Mutations in a minibinder designed against a HAD family phosphatase

The starting design was a 73-residue minibinder that laid two helices against a HAD family phosphatase from unclassified Candidatus Omnitrophota. Every structure and outcome described here was computed, and binding was never measured.

Target sequence: MKKKYGVIVFDLGNTLIRFDHNIAARKIATLFRYDSKKIYDLFFDSEITREFEKGMISAGEFYKSITHLLRIKIPYNDFVSIWNDIFWEDEKACRIARKLKKRYKLFLLSNINRLHFEHIREKFDIIKIFDELIPSFMIGAVKPDKRIFADMVKRSSGDKAQLLYIDDREDLIKEAIAFGIDSIRYEGADKLRKILEDKGVL

Starting binder sequence: SAFDFFFFSEEDLRELIRVLRRLIAAYKRRERNNNGRSASSRDRSRDDRPFTEKDREQLKFLQERLREVLAAL

Here is the predicted structure of the unmutated complex.
Amino acid sequence: MKKKYGVIVFDLGNTLIRFDHNIAARKIATLFRYDSKKIYDLFFDSEITREFEKGMISAGEFYKSITHLLRIKIPYNDFVSIWNDIFWEDEKACRIARKLKKRYKLFLLSNINRLHFEHIREKFDIIKIFDELIPSFMIGAVKPDKRIFADMVKRSSGDKAQLLYIDDREDLIKEAIAFGIDSIRYEGADKLRKILEDKGVL
Amino acid sequence: SAFDFFFFSEEDLRELIRVLRRLIAAYKRRERNNNGRSASSRDRSRDDRPFTEKDREQLKFLQERLREVLAAL
């Protein structure tokens, strides 16, 4: 029996684990009587969160910077609880990953900060099925930086042809393909299952 | 409010300055790239993500906060 791939690589956010930064933003906005949108804009797609995902600032630095910028006083553990409580599992996607684990090594490749990563590892059992976890904050680079893709390839014995990469972001898929890695854009569990069946992976 | 600065050590304030300066530099680089002033540049590491009104507001916000931290030190 011949398999084309030896390793299936999953993105985490909006592929296996859903998230919504508005949950944390609304809680902070309510506690301190702020405009929720202002907090959301600081929490999502900002340079501070990008530096945090690159591991260039610590959790303490992130906390101090956010509380300073917003002029709020909140204990660290309460802030972290609010920051972290924004995730839930995509059950259908996780079922596919569990089926694949029976036949393949699984890698997780994620743009993620230390606080979210530690929280997700503790809260969600799906993380335990993965043979390698590759979070951006530990690598010092975020997707689509070639360095994080190169690190992933090295962990698979240097063989790009053995990898199948699954991610919801089209721009990341294009960059992975340009790097020489077969890739599938995640557009929902039903579509992913059909694509994997057509490829003989499922 | 100076309330935040009175509760931070001098080391904490210096740490904030380093972080704020890095963030401001990142936003300014993106602003320059989007203005086309370096469009003929051969800089292969150029960050060309769109520079939006949100980004402009964030840059101004960070600059104001940096001035406050520097004044408190």

The binder's N-terminal loop rested on target His68 and Lys73. Its first helix ran from target Lys64 and Glu61, past Ile57 and Ile48, to an acidic patch at Glu51 and Glu47, which the binder's connecting loop also reached. The second helix returned from target Asp41 to Leu69, His68 and Arg71.

1. Leucine in place of Phe5, serine in place of Arg22 and histidine in place of Phe61 ranked far worse than the starting design. Loop residue Phe5 had leaned on target His68, Arg22 in the first helix had paired with target Glu51, and Phe61 in the second had covered target Lys38 and Leu69. The variant could not be placed reliably, perhaps because it gave up both nonpolar surface and a salt bridge.

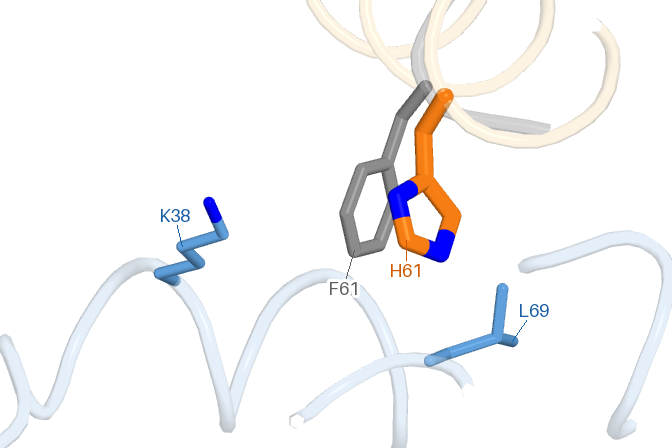
Histidine (orange) in place of binder Phe61 (gray), overlaid on the earlier pose, with target Lys38 and Leu69 in blue. Throughout, dashed lines are the polar contacts of just the one model drawn; a bond that most other predictions lack is treated as absent in the text.

2. Tyrosine in place of Phe3, in the N-terminal loop, was predicted to diminish binding. The phenylalanine had lain against target Lys73, whereas the tyrosine lay against target Arg71 and the binder shifted. The added hydroxyl found no hydrogen bond on the target, which may explain why the move did not pay.

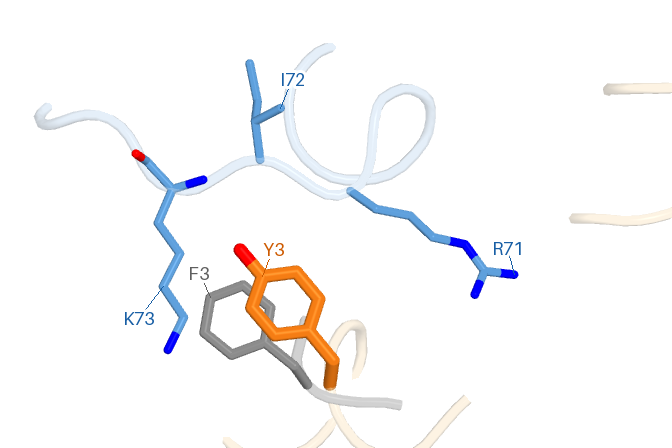
Tyrosine in place of binder Phe3, with target Arg71, Ile72 and Lys73.

3. Leucine in place of Phe5, aspartate in place of Phe7 and methionine in place of Glu15 greatly improved predicted binding, and this variant became the current lead. In the loop, Asp7 formed a salt bridge with target Lys73, which Phe7 had only grazed, while Leu5 just brushed target His68. In the first helix, Glu15 had paired with target Lys64 but sat close to the like charge of target Glu61; Met15 rested against both. Better charge matching plausibly drove the gain, though no mutation was isolated.

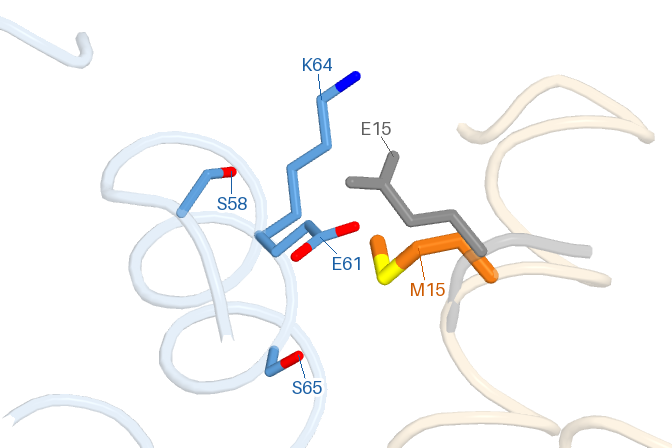
Methionine in place of binder Glu15, with target Ser58, Glu61, Lys64 and Ser65.

4. Tyrosine in place of Asp7, isoleucine in place of Leu16 and glutamine in place of Glu68 were together predicted to be severely damaging. Asp7 and second-helix Glu68 had paired with target Lys73 and Arg71 respectively, and first-helix Leu16 had fitted against target Ser65 and His68. No dependable binding mode emerged. Neutral replacements cannot keep those salt bridges, and the branching of isoleucine near the backbone may also have fitted poorly.

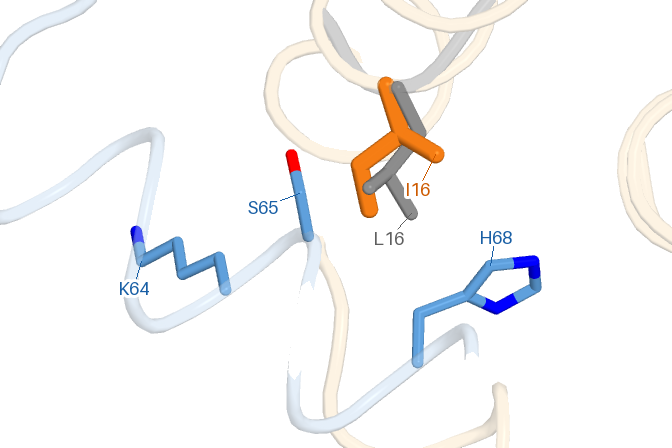
Isoleucine in place of binder Leu16, overlaid on the earlier pose, with target Lys64, Ser65 and His68.

5. Tyrosine in place of Phe3, now made alongside Leu5, Asp7 and Met15, ranked better and was carried forward. In this background Phe3 already lay against target His68 and Arg71. Tyrosine kept those contacts, reached target Ile72 and hydrogen-bonded to His68. Binder Ser1 also gained a hydrogen bond to target Lys73, and binder Leu20 met target Leu69. The contrast with variant 2 suggests that the intervening mutations had positioned the ring where a hydroxyl was useful.

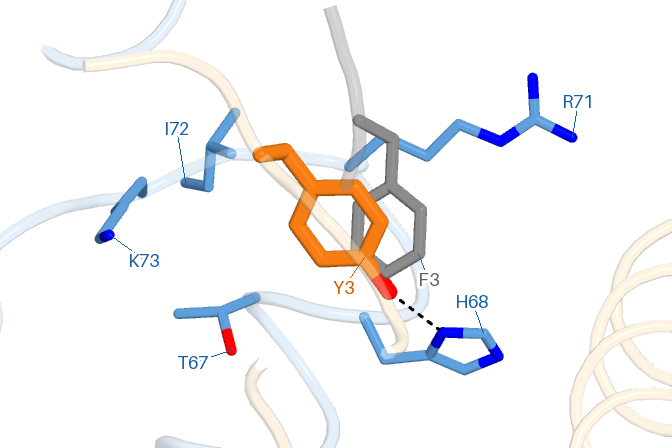
Tyrosine in place of binder Phe3, with target Thr67, His68, Arg71, Ile72 and Lys73.

6. Glycine in place of Ala2 left predicted binding essentially unchanged, and the current lead was kept. Either residue at this loop position only skimmed target Lys73, so the methyl group probably contributed little. Binder Tyr3 picked up target Thr67, while the contacts recently gained by binder Ser1 and Leu20 lapsed.

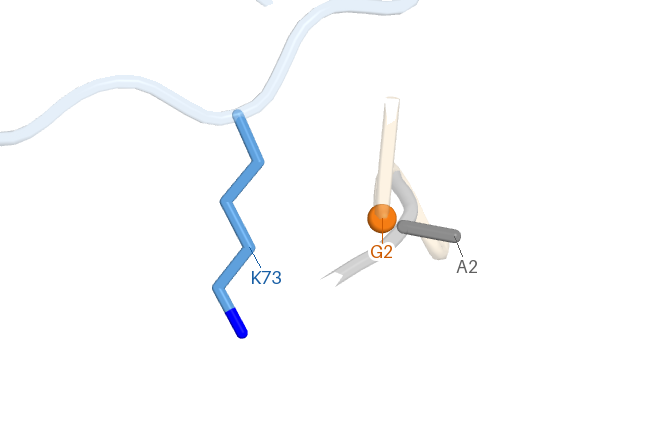
Glycine in place of binder Ala2, with target Lys73.

7. Lysine in place of Arg30, in the first helix, ranked worse. Both side chains formed a salt bridge with target Glu47, so that pairing alone does not explain the result. Elsewhere, contacts were redistributed: binder Arg18 lost its salt bridge to target Glu61 and binder Leu23 left target Glu47, while binder Ala26 met target Glu51. Arginine's longer reach and broader charged group may have seated the helix better.

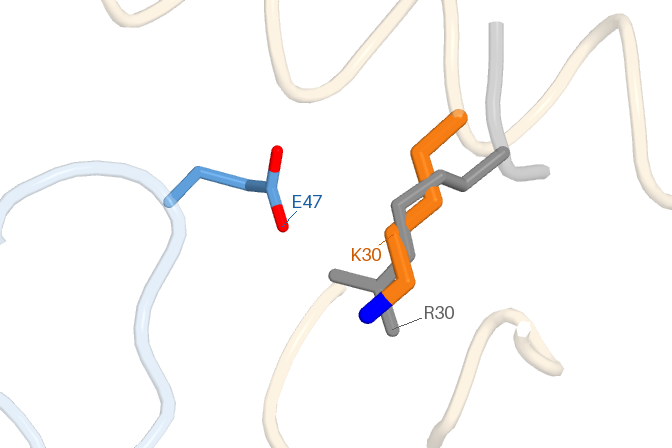
Lysine in place of binder Arg30, with target Glu47.

8. With glutamate in place of Leu5, tyrosine in place of Met15 and valine in place of Leu23, predicted binding was sharply reduced. Leu5 had rested on target His68 in the current lead, but Glu5 found no lasting partner. Tyr15 only grazed target Glu61, where methionine had lain along Glu61 and Lys64. Further along the first helix, the shorter Val23 kept target Glu47 and Ile48 but lost Glu51. Binder Tyr3 also lost its hydrogen bond, suggesting a general loosening.

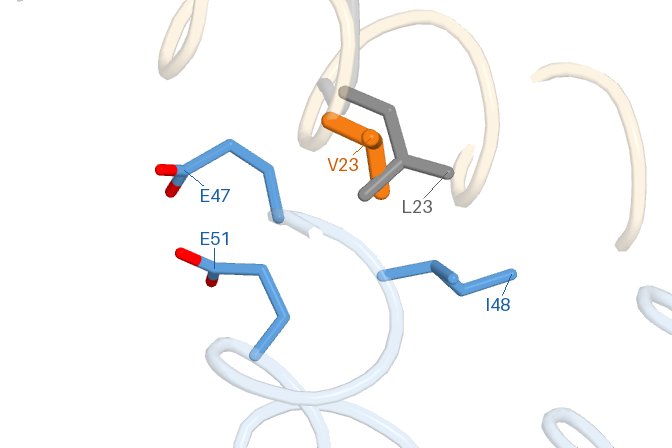
Valine in place of binder Leu23, with target Glu47, Ile48 and Glu51.

9. Tryptophan in place of Tyr3, aspartate in place of Leu16 and proline in place of Tyr27 ranked far worse. Tyr3 had hydrogen-bonded to target His68, Leu16 had sat against the same histidine, and Tyr27 had hydrogen-bonded to the backbone of target Glu47. The resulting complex was too uncertain to interpret. A bulkier ring, a charge at a packing position and a proline within the first helix could each have contributed.

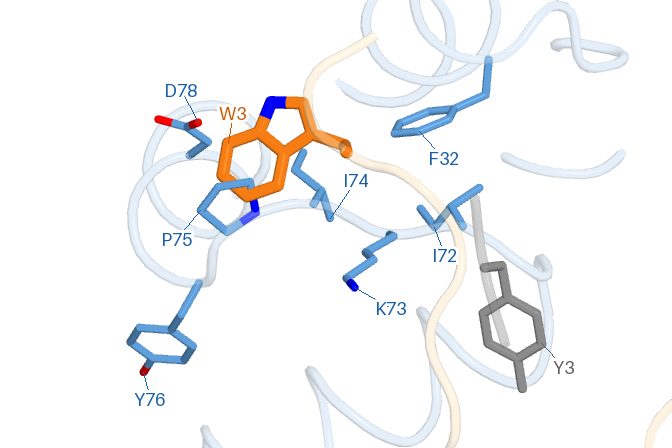
Tryptophan in place of binder Tyr3, overlaid on the earlier pose, with target residues including Phe32, Ile72 and Lys73.

10. Phenylalanine in place of Arg30, leucine in place of Arg49 and methionine in place of Lys54 were predicted to diminish binding greatly. Arg30 and connecting-loop Arg49 had both paired with target Glu47. Lys54, in the second helix, had touched target Asp41 and hydrogen-bonded to the target backbone at Phe44 and Asp45. None of the replacements held a stable contact, and the binder sat differently, consistent with an acidic region that favors positive hydrogen-bond donors over nonpolar groups.

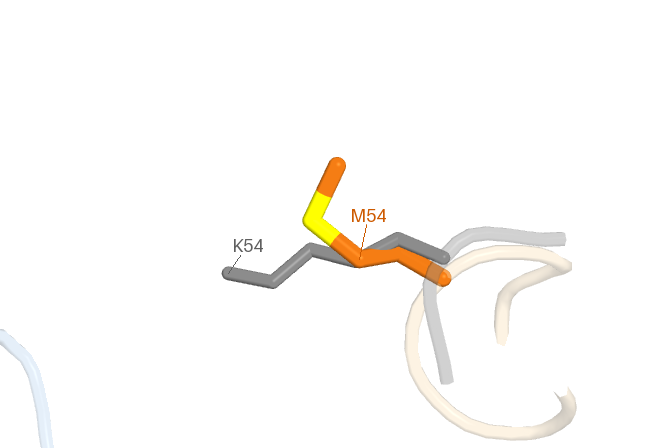
Methionine in place of binder Lys54, with the earlier binder overlaid on the new pose and no target residue near enough to draw.

11. Phenylalanine in place of Tyr3, tyrosine in place of Leu20 and leucine in place of Phe61 were predicted to be tolerated, without displacing the current lead. Phe3 lost the hydrogen bond to target His68 and moved to target Lys73. However, Tyr20 in the first helix made its own hydrogen bond to His68 while staying against target Leu69, which binder Leu61 also still touched. The new bond may have compensated for the old.

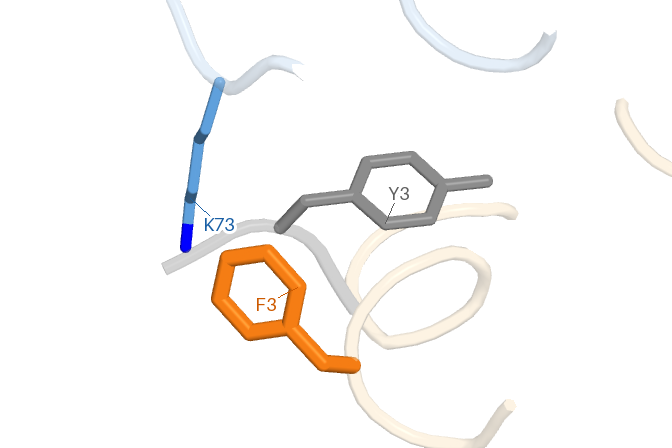
Phenylalanine in place of binder Tyr3, with target Lys73 and the earlier binder overlaid on the new pose.

12. Aspartate in place of Glu68 ranked about level with the current lead and was not adopted. The shorter acid still formed the salt bridge from the second helix to target Arg71, suggesting some freedom in side-chain length here.

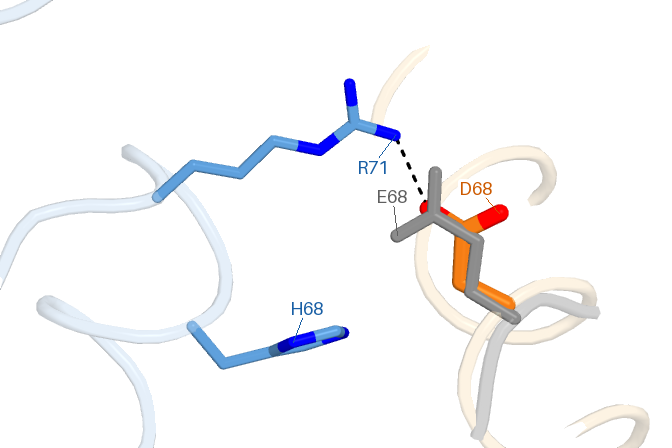
Aspartate in place of binder Glu68, with target His68 and Arg71.

13. Lysine in place of Leu23 was predicted to be highly damaging. Leucine had nestled among target Glu47, Ile48 and Glu51, whereas lysine met target Phe32 in a different binding arrangement. Although the nearby glutamates might seem to invite a positive charge, this site probably needs nonpolar contact with Ile48 and the carbon stems of those acids.

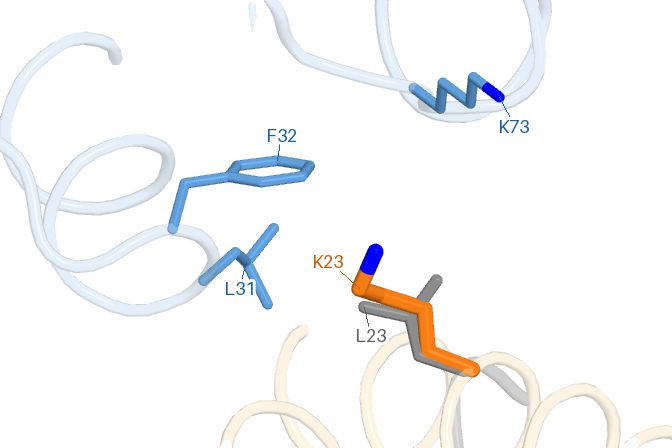
Lysine in place of binder Leu23, with target Leu31, Phe32 and Lys73 and the earlier binder overlaid on the new pose.

14. Glutamine in place of Ala2, asparagine in place of Met15 and glutamine in place of Val69 reduced predicted binding. Gln2 had no consistent partner, and Gln69 in the second helix touched target His68 as valine had. The short, polar Asn15 lost target Lys64 and scarcely reached Glu61, while binder Tyr3 lost its hydrogen bond to target His68. Poorer packing at binder position 15 would echo variant 8, but both cases involved other mutations.

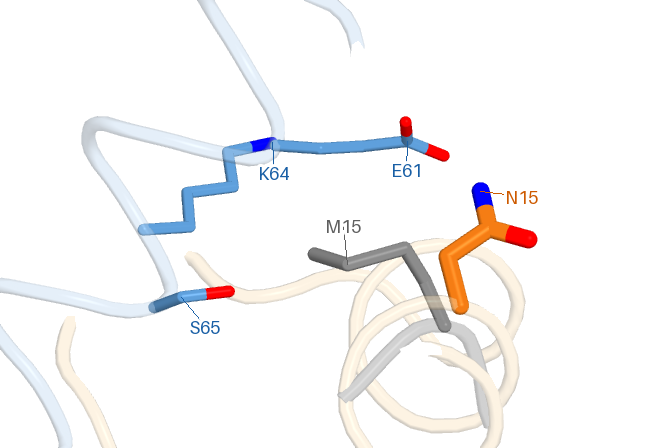
Asparagine in place of binder Met15, with target Glu61, Lys64 and Ser65.

15. Valine in place of Glu68 ranked far worse. The mutation removed the acid that had paired with target Arg71, and the binder no longer had a well-defined position. Since aspartate was tolerated, negative charge was probably the important feature, although valine's modest suitability for helices may have added to the cost.

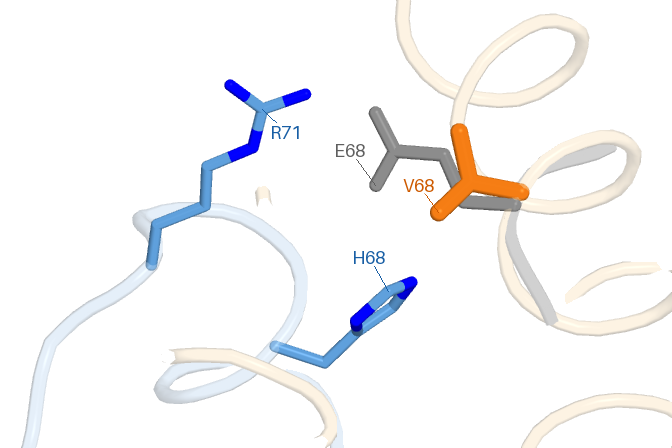
Valine in place of binder Glu68, overlaid on the earlier pose, with target His68 and Arg71.

16. With serine in place of Asp7, tyrosine in place of Ser45 and histidine in place of Phe61, predicted binding was greatly reduced. Asp7 had paired with target Lys73 and Phe61 had covered target Leu69, while Ser45 in the connecting loop had no regular contact. No trustworthy placement was found. Both variants that removed Asp7 fared badly, as did both with the more polar histidine at binder position 61, but neither change was made alone.

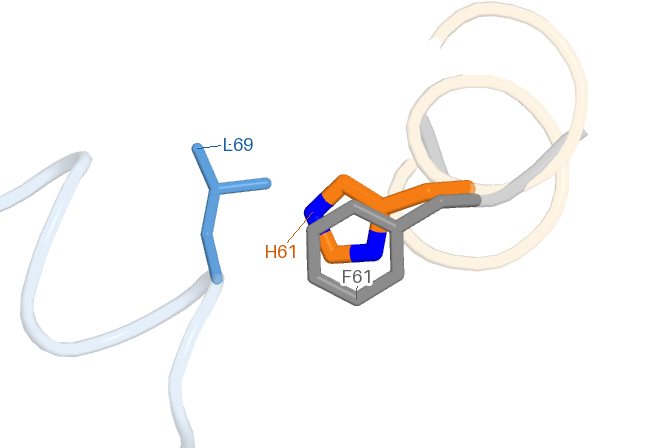
Histidine in place of binder Phe61, overlaid on the earlier pose, with target Leu69.

17. Valine in place of Asp12, early in the first helix, was predicted to diminish binding severely. Aspartate had lain against target Lys64 and formed a salt bridge with it; with valine, the binder's position was unresolved. Losing that charge pair is the likeliest cause, particularly as Met15 had already replaced the binder's other acid beside this lysine.

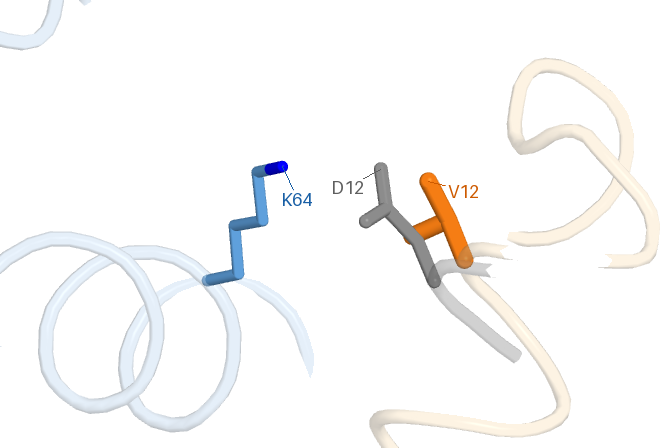
Valine in place of binder Asp12, overlaid on the earlier pose, with target Lys64.

The best design overall was variant 5, which ranked far better than the start and had a confidently predicted interface. It carried tyrosine in place of Phe3, leucine in place of Phe5, aspartate in place of Phe7 and methionine in place of Glu15.

Final binder sequence: SAYDLFDFSEEDLRMLIRVLRRLIAAYKRRERNNNGRSASSRDRSRDDRPFTEKDREQLKFLQERLREVLAAL

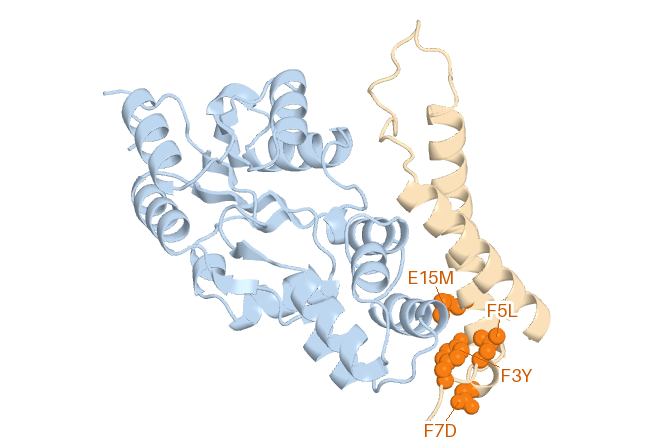
The whole final complex, with the target in pale blue, the binder in pale orange and side chains that differ from the start as orange spheres.

The predictions favored nonpolar packing bordered by matched charges. Single mutations gave the clearest evidence: an acid at binder position 12 for target Lys64, either acid at 68 for target Arg71, leucine at 23 against target Ile48, and arginine over lysine at 30 for target Glu47. They also favored a tyrosine hydrogen-bonded to target His68, supplied from binder position 3 once Leu5, Asp7 and Met15 were present, or possibly from position 20.

Combined mutations pointed less firmly to aspartate at binder position 7 for target Lys73, methionine at 15 along target Glu61 and Lys64, leucine at 16 against target His68, and phenylalanine or leucine at 61 on target Leu69. They likewise supported keeping binder Arg49 and Lys54 beside the target's acidic region. The changes to avoid, according to the predictions, were replacing paired charges with nonpolar side chains and putting charges at packing positions, even where an opposite charge lay nearby.